Client: The target is a bacterial DUF1697 domain-containing protein.

Target sequence: MYLALLRGINVGGKAKLPMKELAAIFTACGATAVRTYIQSGNVVFEAKPHEAAEACVAKVTEEIAKQYGYPGRIVLRSTEELRETFTHNPFLKAGAVESTLHVYFLNDLPAAGAVKALDPLRSEPDAFAVHKRAVYLHLPNGMARTKLTNAYFDSKLKTVSTARNWNTIGKLLEMMEA

Starting minibinder: QEYELTPEGEAALRNFASSDPPPEDVASDLVNSKFSVDESTAILVRLFPDEDPRALRRLVERVAAQQ

A model of the two together, with the target as the first chain:
């Protein structure tokens, strides 16, 4: 079971991409058991082997760019990868309120030097922690005013990131394990 | 939309545009961040151009009343 996370699907295209059409595109590109969650570009699907999931995502990316003008990126996770992310939130373990928690899913594993160069004081009291291909965010004052942006981490970590709030991540993992 | 965003509103729009959040989460975040109902609605309309603007405003107003 795999998760595709589409970045900026509601704001990045020339035409609206209905979730039913997004699911149909995944199926046409070789995915099975395709389900979407909310209107936010969350797609759960089966593909075997892992290379087939990557190939499927590549084909979907081309198709939605062609049909809808969607210029964005698709981040791929397996069930195991999402479960690891879900079980390693240091801010949740420290008692942070779930509504203040977000994750930036990174497409690529960042270099250790790039991680060390991040400014931990950039957006106090907002905090972050990097673990593998995830950046955990604790945003006590919300996303609207934070300086811990996708653009900041994309630039510093030389990758593409896509954000989800903690509640969404829990629901997606539940769907993938069902 | 003709509403002119503040510099802070433009920054918020950029933050949400890169993360693909649902309208309810955006509305709550903006209200808790002390954006006006008018500016919050304007940001939501730009993020969700296919949603009914009046429904987006009612969402913002409902969230603001829960403060």

Consultant: All structures and binding effects here are predicted by computer, not measured in a laboratory.

Client: What does the first step, A12M with F16L, do to the binder?

Consultant: It ranks far lower. In the starting design, both residues sit in helix 1, with Ala12 against the target's Ala144 and Phe16 against Met143 and Ala144. The variant has no reliable docked arrangement, so its contacts cannot tell us which mutation is responsible.

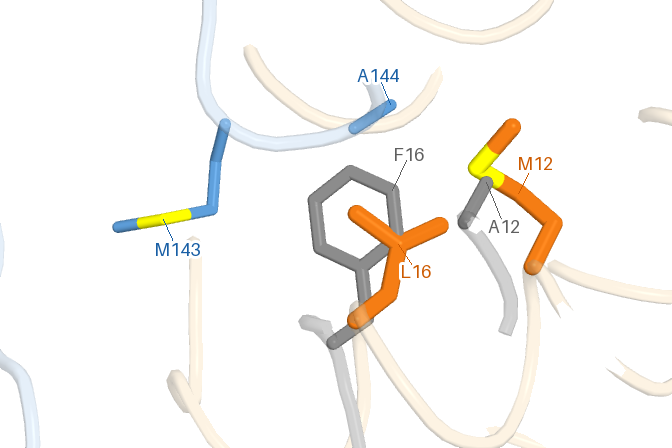
A12M and F16L near target Met143 and Ala144, with old side chains gray, new ones orange and target residues blue. Here and below, any dashes link polar atoms that lie close in one sampled model; a bond that most other predictions lack is treated as absent in the text.

Client: And A12M with F48Y?

Consultant: Predicted binding is again greatly reduced, with no dependable placement. The binder's loop residue Phe48 has no consistent target contact to lose. Suspicion falls on the shared methionine, which may be too bulky beside the target's Ala144, though neither step isolates it.

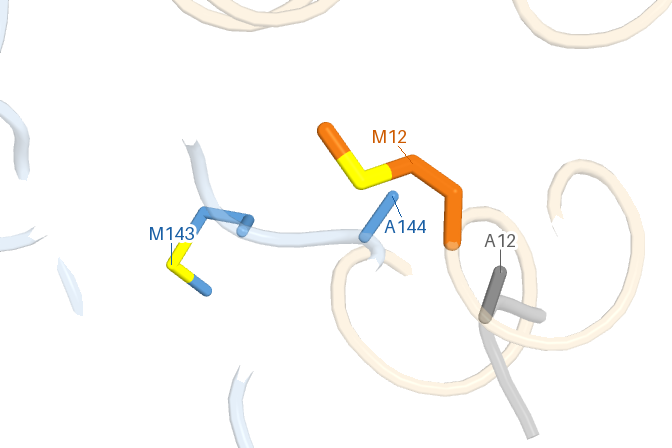
A12M beside target Met143 and Ala144.

Client: What about A12P with D20F?

Consultant: It ranks far lower and also lacks a trustworthy pose. Proline could distort helix 1, while phenylalanine replaces a loop aspartate that rests on the target's Ser40 and hydrogen-bonds to it through the backbone. Either could be responsible.

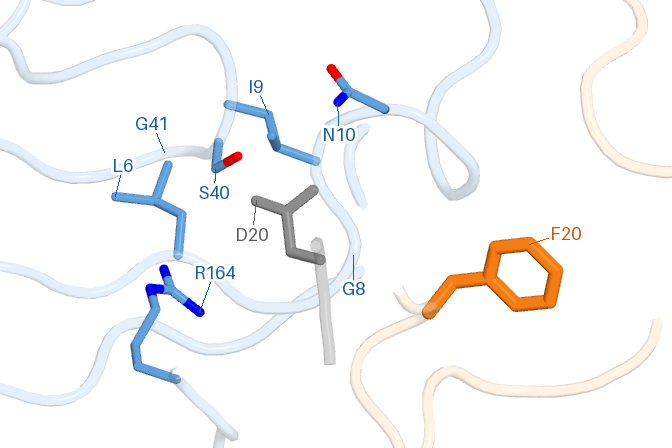
D20F, overlaid on the earlier pose, near target Gly8, Ser40 and Arg164.

Client: How do S18D and D25A fare?

Consultant: Predicted affinity rises sharply, making this the baseline. In helix 1, Ser18 lies against the target's Asn150. Asp18 instead forms a salt bridge with Arg7, hydrogen-bonds with Gly8 and Arg164, and contacts Thr162 and Ala163. In helix 2, Ala25 gives up Asp25's hydrogen bond to the target's Asn165. Pairing an acid with arginine plausibly helps, but the mutations arrive together.

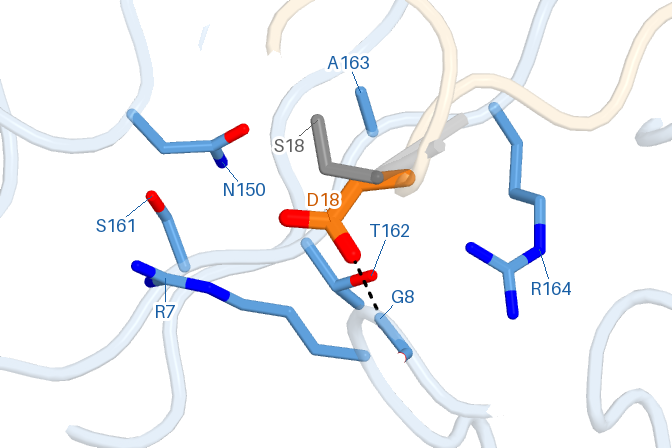
S18D, with the old binder overlaid on the new pose, near target Arg7, Gly8 and Arg164.

Client: What happens with P21L?

Consultant: The modelled interface improves, and Leu21 joins the baseline. The binder's loop proline only grazes the target's Asn165, whereas leucine reaches His102, Met143 and Asn165, probably filling available space with its longer nonpolar side chain. The binder also shifts: its Asp20 gains hydrogen bonds to Gly8, Ser40 and Thr162, while Asp18 loses its bond to Gly8.

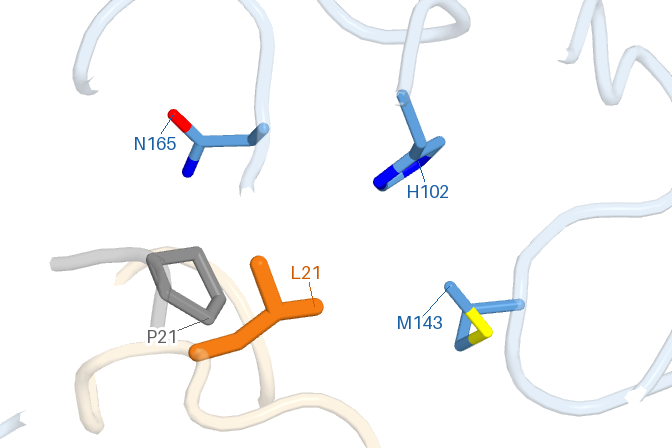
P21L among target His102, Met143 and Asn165.

Client: Next, A11L with F16Y?

Consultant: Predicted affinity falls steeply. In helix 1, Leu11 adds only a glancing contact with the target's Arg145, and Tyr16 keeps phenylalanine's partners, Met143 and Ala144. The binder's Glu8 gains a salt bridge to Arg145 as Ser33 stops packing there. Tyrosine's hydroxyl may suit this nonpolar patch poorly, but the contacts don't explain so large a drop.

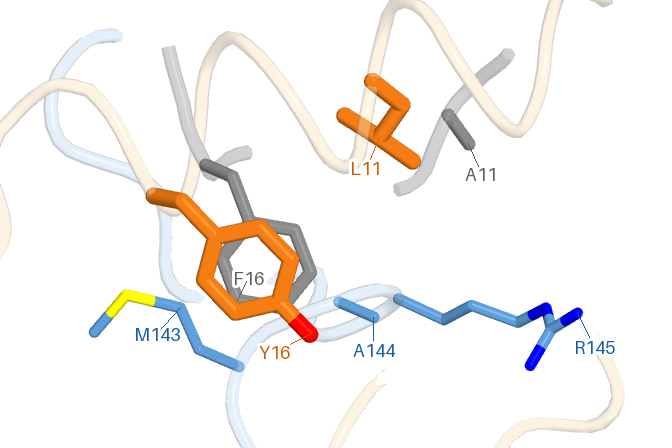
F16Y and A11L near target Met143, Ala144 and Arg145.

Client: And D18S with F48S?

Consultant: This step ranks lower. The binder's Ser18 hydrogen-bonds to the target's Asn150 and, backbone to backbone, to Ala163, but loses the salt bridge with Arg7. Ser48 gives up phenylalanine's faint contact with the target's Val11. The missing charge is a likely cause, though removing the aromatic ring could also matter.

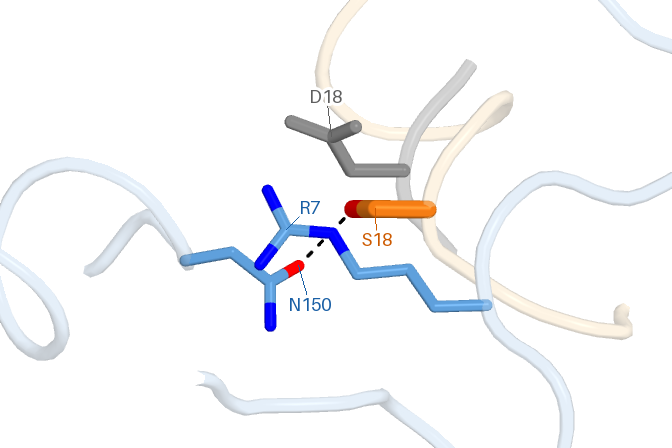
D18S beside target Arg7 and Asn150.

Client: What do L21Y and D50Q do?

Consultant: Predicted binding is essentially unchanged, so the baseline stays. The binder's Tyr21 keeps leucine's partners, hydrogen-bonds to the target's His102 and reaches Ala163 and Arg164. In another loop, Gln50 contacts the target's Asn10 and Lys16 but loses aspartate's salt bridge with that lysine. The effects may cancel, or both may be small.

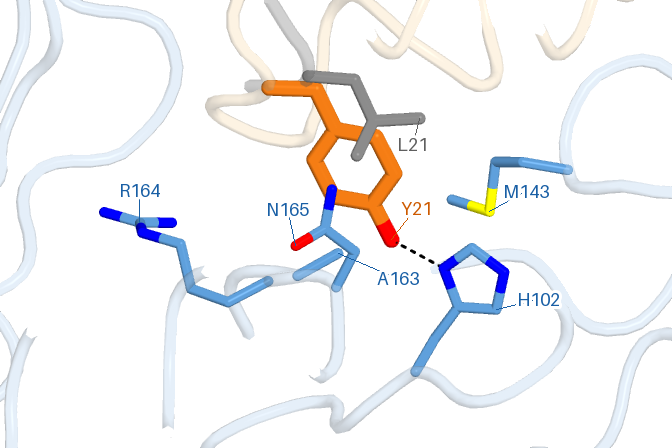
L21Y among target His102, Met143, Ala163, Arg164 and Asn165.

Client: How about F16L with S28V?

Consultant: The design ranks higher, and both mutations enter the baseline. The binder's Leu16 covers the target's Met143 and Ala144 just as phenylalanine does, and neighboring Asn15 now nestles against Ala144. In helix 2, Val28 brushes the target's Ser99, where serine has no lasting contact. Leucine may fit more comfortably, but the credit cannot be divided. Its acceptability here adds to the suspicion of Met12 in the first step.

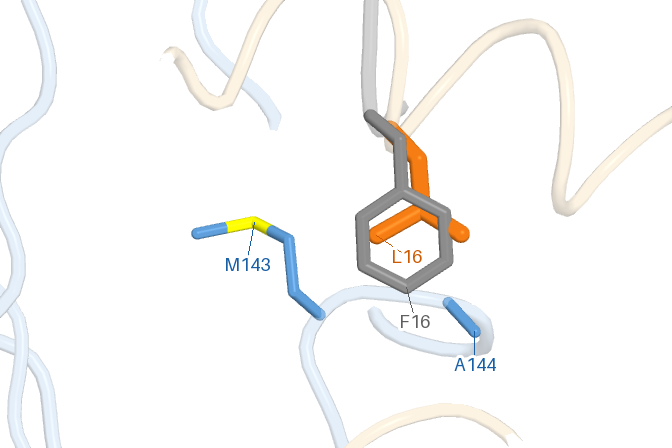
F16L against target Met143 and Ala144.

Client: What comes of D18N with V45K?

Consultant: The modelled interface deteriorates badly. The binder shifts, and Asn18 exchanges aspartate's contacts with the target's Arg7 and Asn150 for a backbone hydrogen bond with Gln39. The binder's Asp20 also loses its bond to Gly8. Position 45, in helix 3, has no persistent target contact as valine or lysine, so any effect there is presumably indirect.

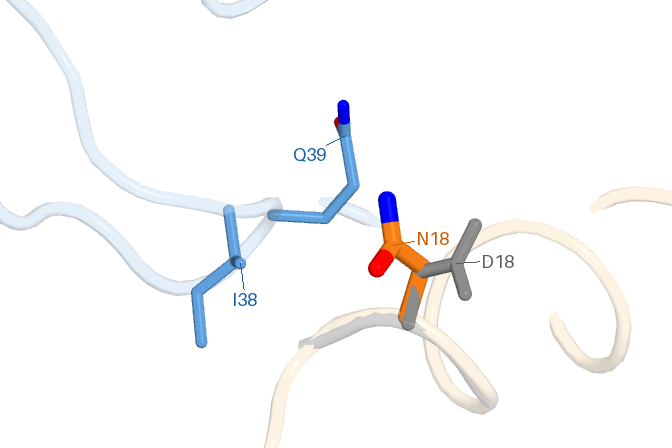
D18N, with the old binder overlaid on the new pose, near target Ile38 and Gln39.

Client: And F35D alone?

Consultant: Predicted binding is greatly reduced. The binder's loop residue Phe35 lies against the target's Arg145, and aspartate replaces that packing with a salt bridge. The pose moves, and the binder's Asp20 loses its bonds to Gly8 and Ser40. An aromatic face can cover arginine's flat charged group and hydrocarbon stem, which seems more valuable here than an opposite charge.

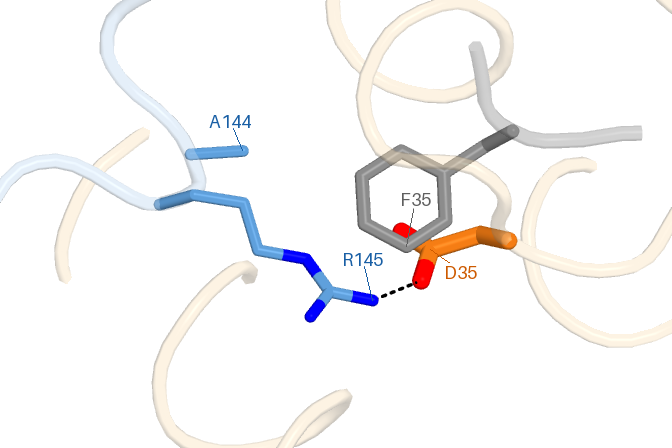
F35D near target Ala144 and Arg145.

Client: What about N15S with R46K?

Consultant: It ranks far lower. In helix 1, Asn15 hydrogen-bonds to the target backbone at Met143, Ala144 and Thr146. The shorter serine only touches Met143. In helix 3, Lys46 stays peripheral like arginine, skimming the target's Gly12 and Gly13. Losing the amide's network is the likelier explanation, though it isn't isolated.

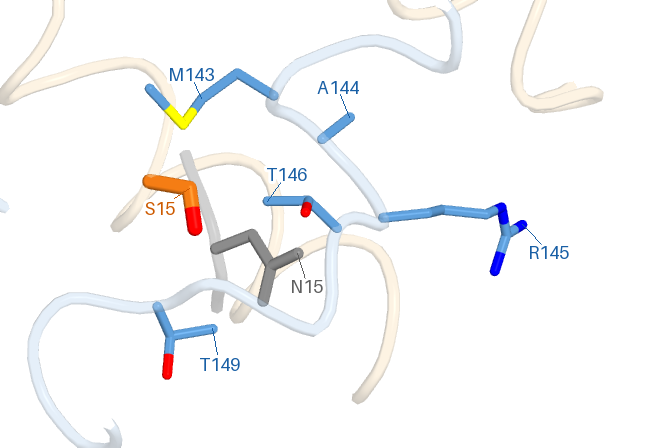
N15S near target Met143, Ala144 and Thr146.

Client: How does D20P with F35Y turn out?

Consultant: Predicted affinity drops sharply. The binder's Asp20 packs against the target's Arg7, forms a salt bridge with Arg164 and hydrogen-bonds to Gly8's backbone. Proline loses all of these, though it keeps the backbone bond to Ser40. Tyr35 still rests on the target's Arg145, so position 20 is the stronger suspect.

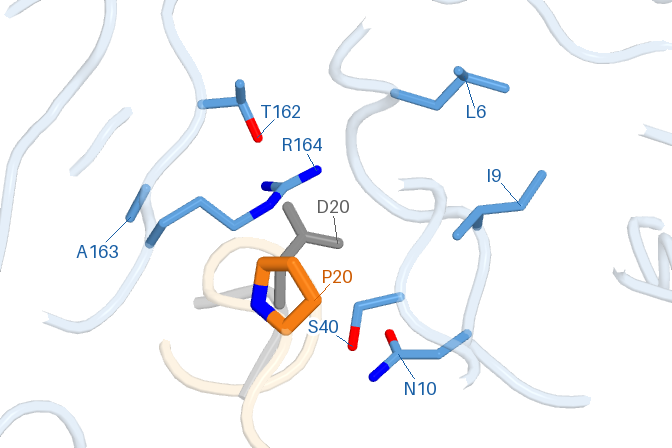
D20P near target Ser40, Thr162 and Arg164.

Client: And D18N by itself?

Consultant: Predicted binding is reduced. The binder's Asn18 still touches the target's Arg7 and Asn150 but cannot form the salt bridge, and Asp20 loses its Gly8 bond. Since asparagine is nearly aspartate's shape, the charge itself appears to matter. The milder loss here suggests that V45K contributes to the earlier, larger one.

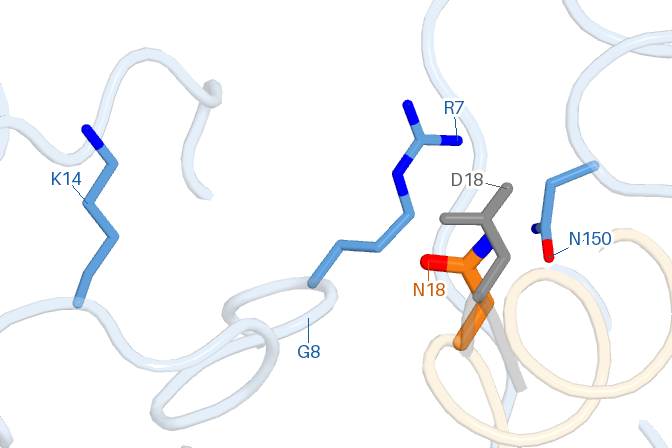
D18N beside target Arg7 and Asn150.

Client: What do L30I and F35E do?

Consultant: The modelled interface deteriorates greatly. In helix 2, Ile30 loses leucine's slight contact with the target's Ala144. Glu35 trades aromatic packing on Arg145 for a salt bridge, and the binder's Ser33 loses its bond to the target's Asn141. This echoes F35D, although isoleucine may share the blame.

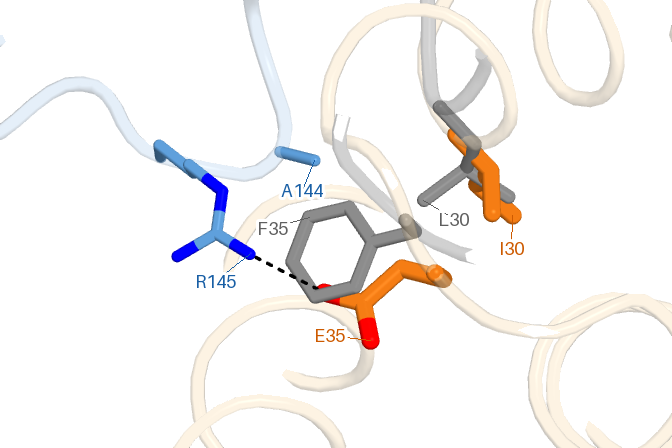
F35E and L30I near target Ala144 and Arg145.

Client: Which design is best overall?

Consultant: The baseline carrying F16L, S18D, P21L, D25A and S28V. It ranks far above the start and has a confidently predicted interface.

Its sequence: QEYELTPEGEAALRNLADSDLPPEAVAVDLVNSKFSVDESTAILVRLFPDEDPRALRRLVERVAAQQ

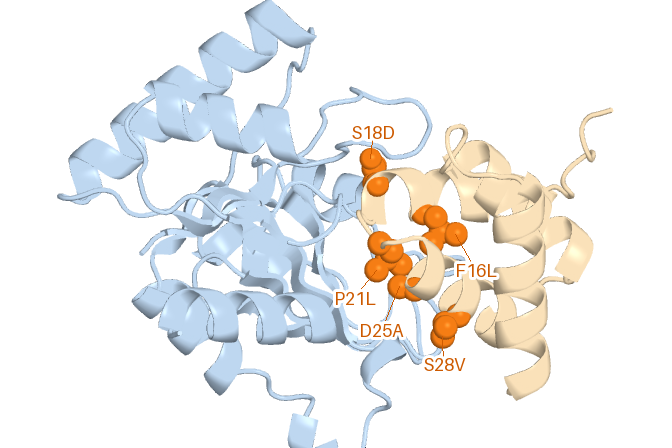
The final complex, with the target pale blue, the binder pale orange and side chains differing from the start as orange spheres.

Client: What does this target want from a binder?

Consultant: The predictions favor acids at binder positions 18 and 20, facing the target's Arg7 and Arg164, but an aromatic ring at 35 against Arg145. They favor leucine at 21 beside His102 and Met143, with tyrosine possibly tolerated. Around the target's Met143 and Ala144, they point to small Ala12, nonpolar Leu16 and Asn15's hydrogen-bonding amide, although those preferences come from paired mutations. The binder's Asp29 and Ser33 also bond to this target loop, but are never varied.

The clearest things to avoid are neutralizing Asp18 and putting an acid at 35. Methionine or proline at 12, serine at 15, tyrosine at 16, and proline or phenylalanine at 20 are also suspect. A nearby arginine does not automatically call for an acid: check what packing the new salt bridge would replace.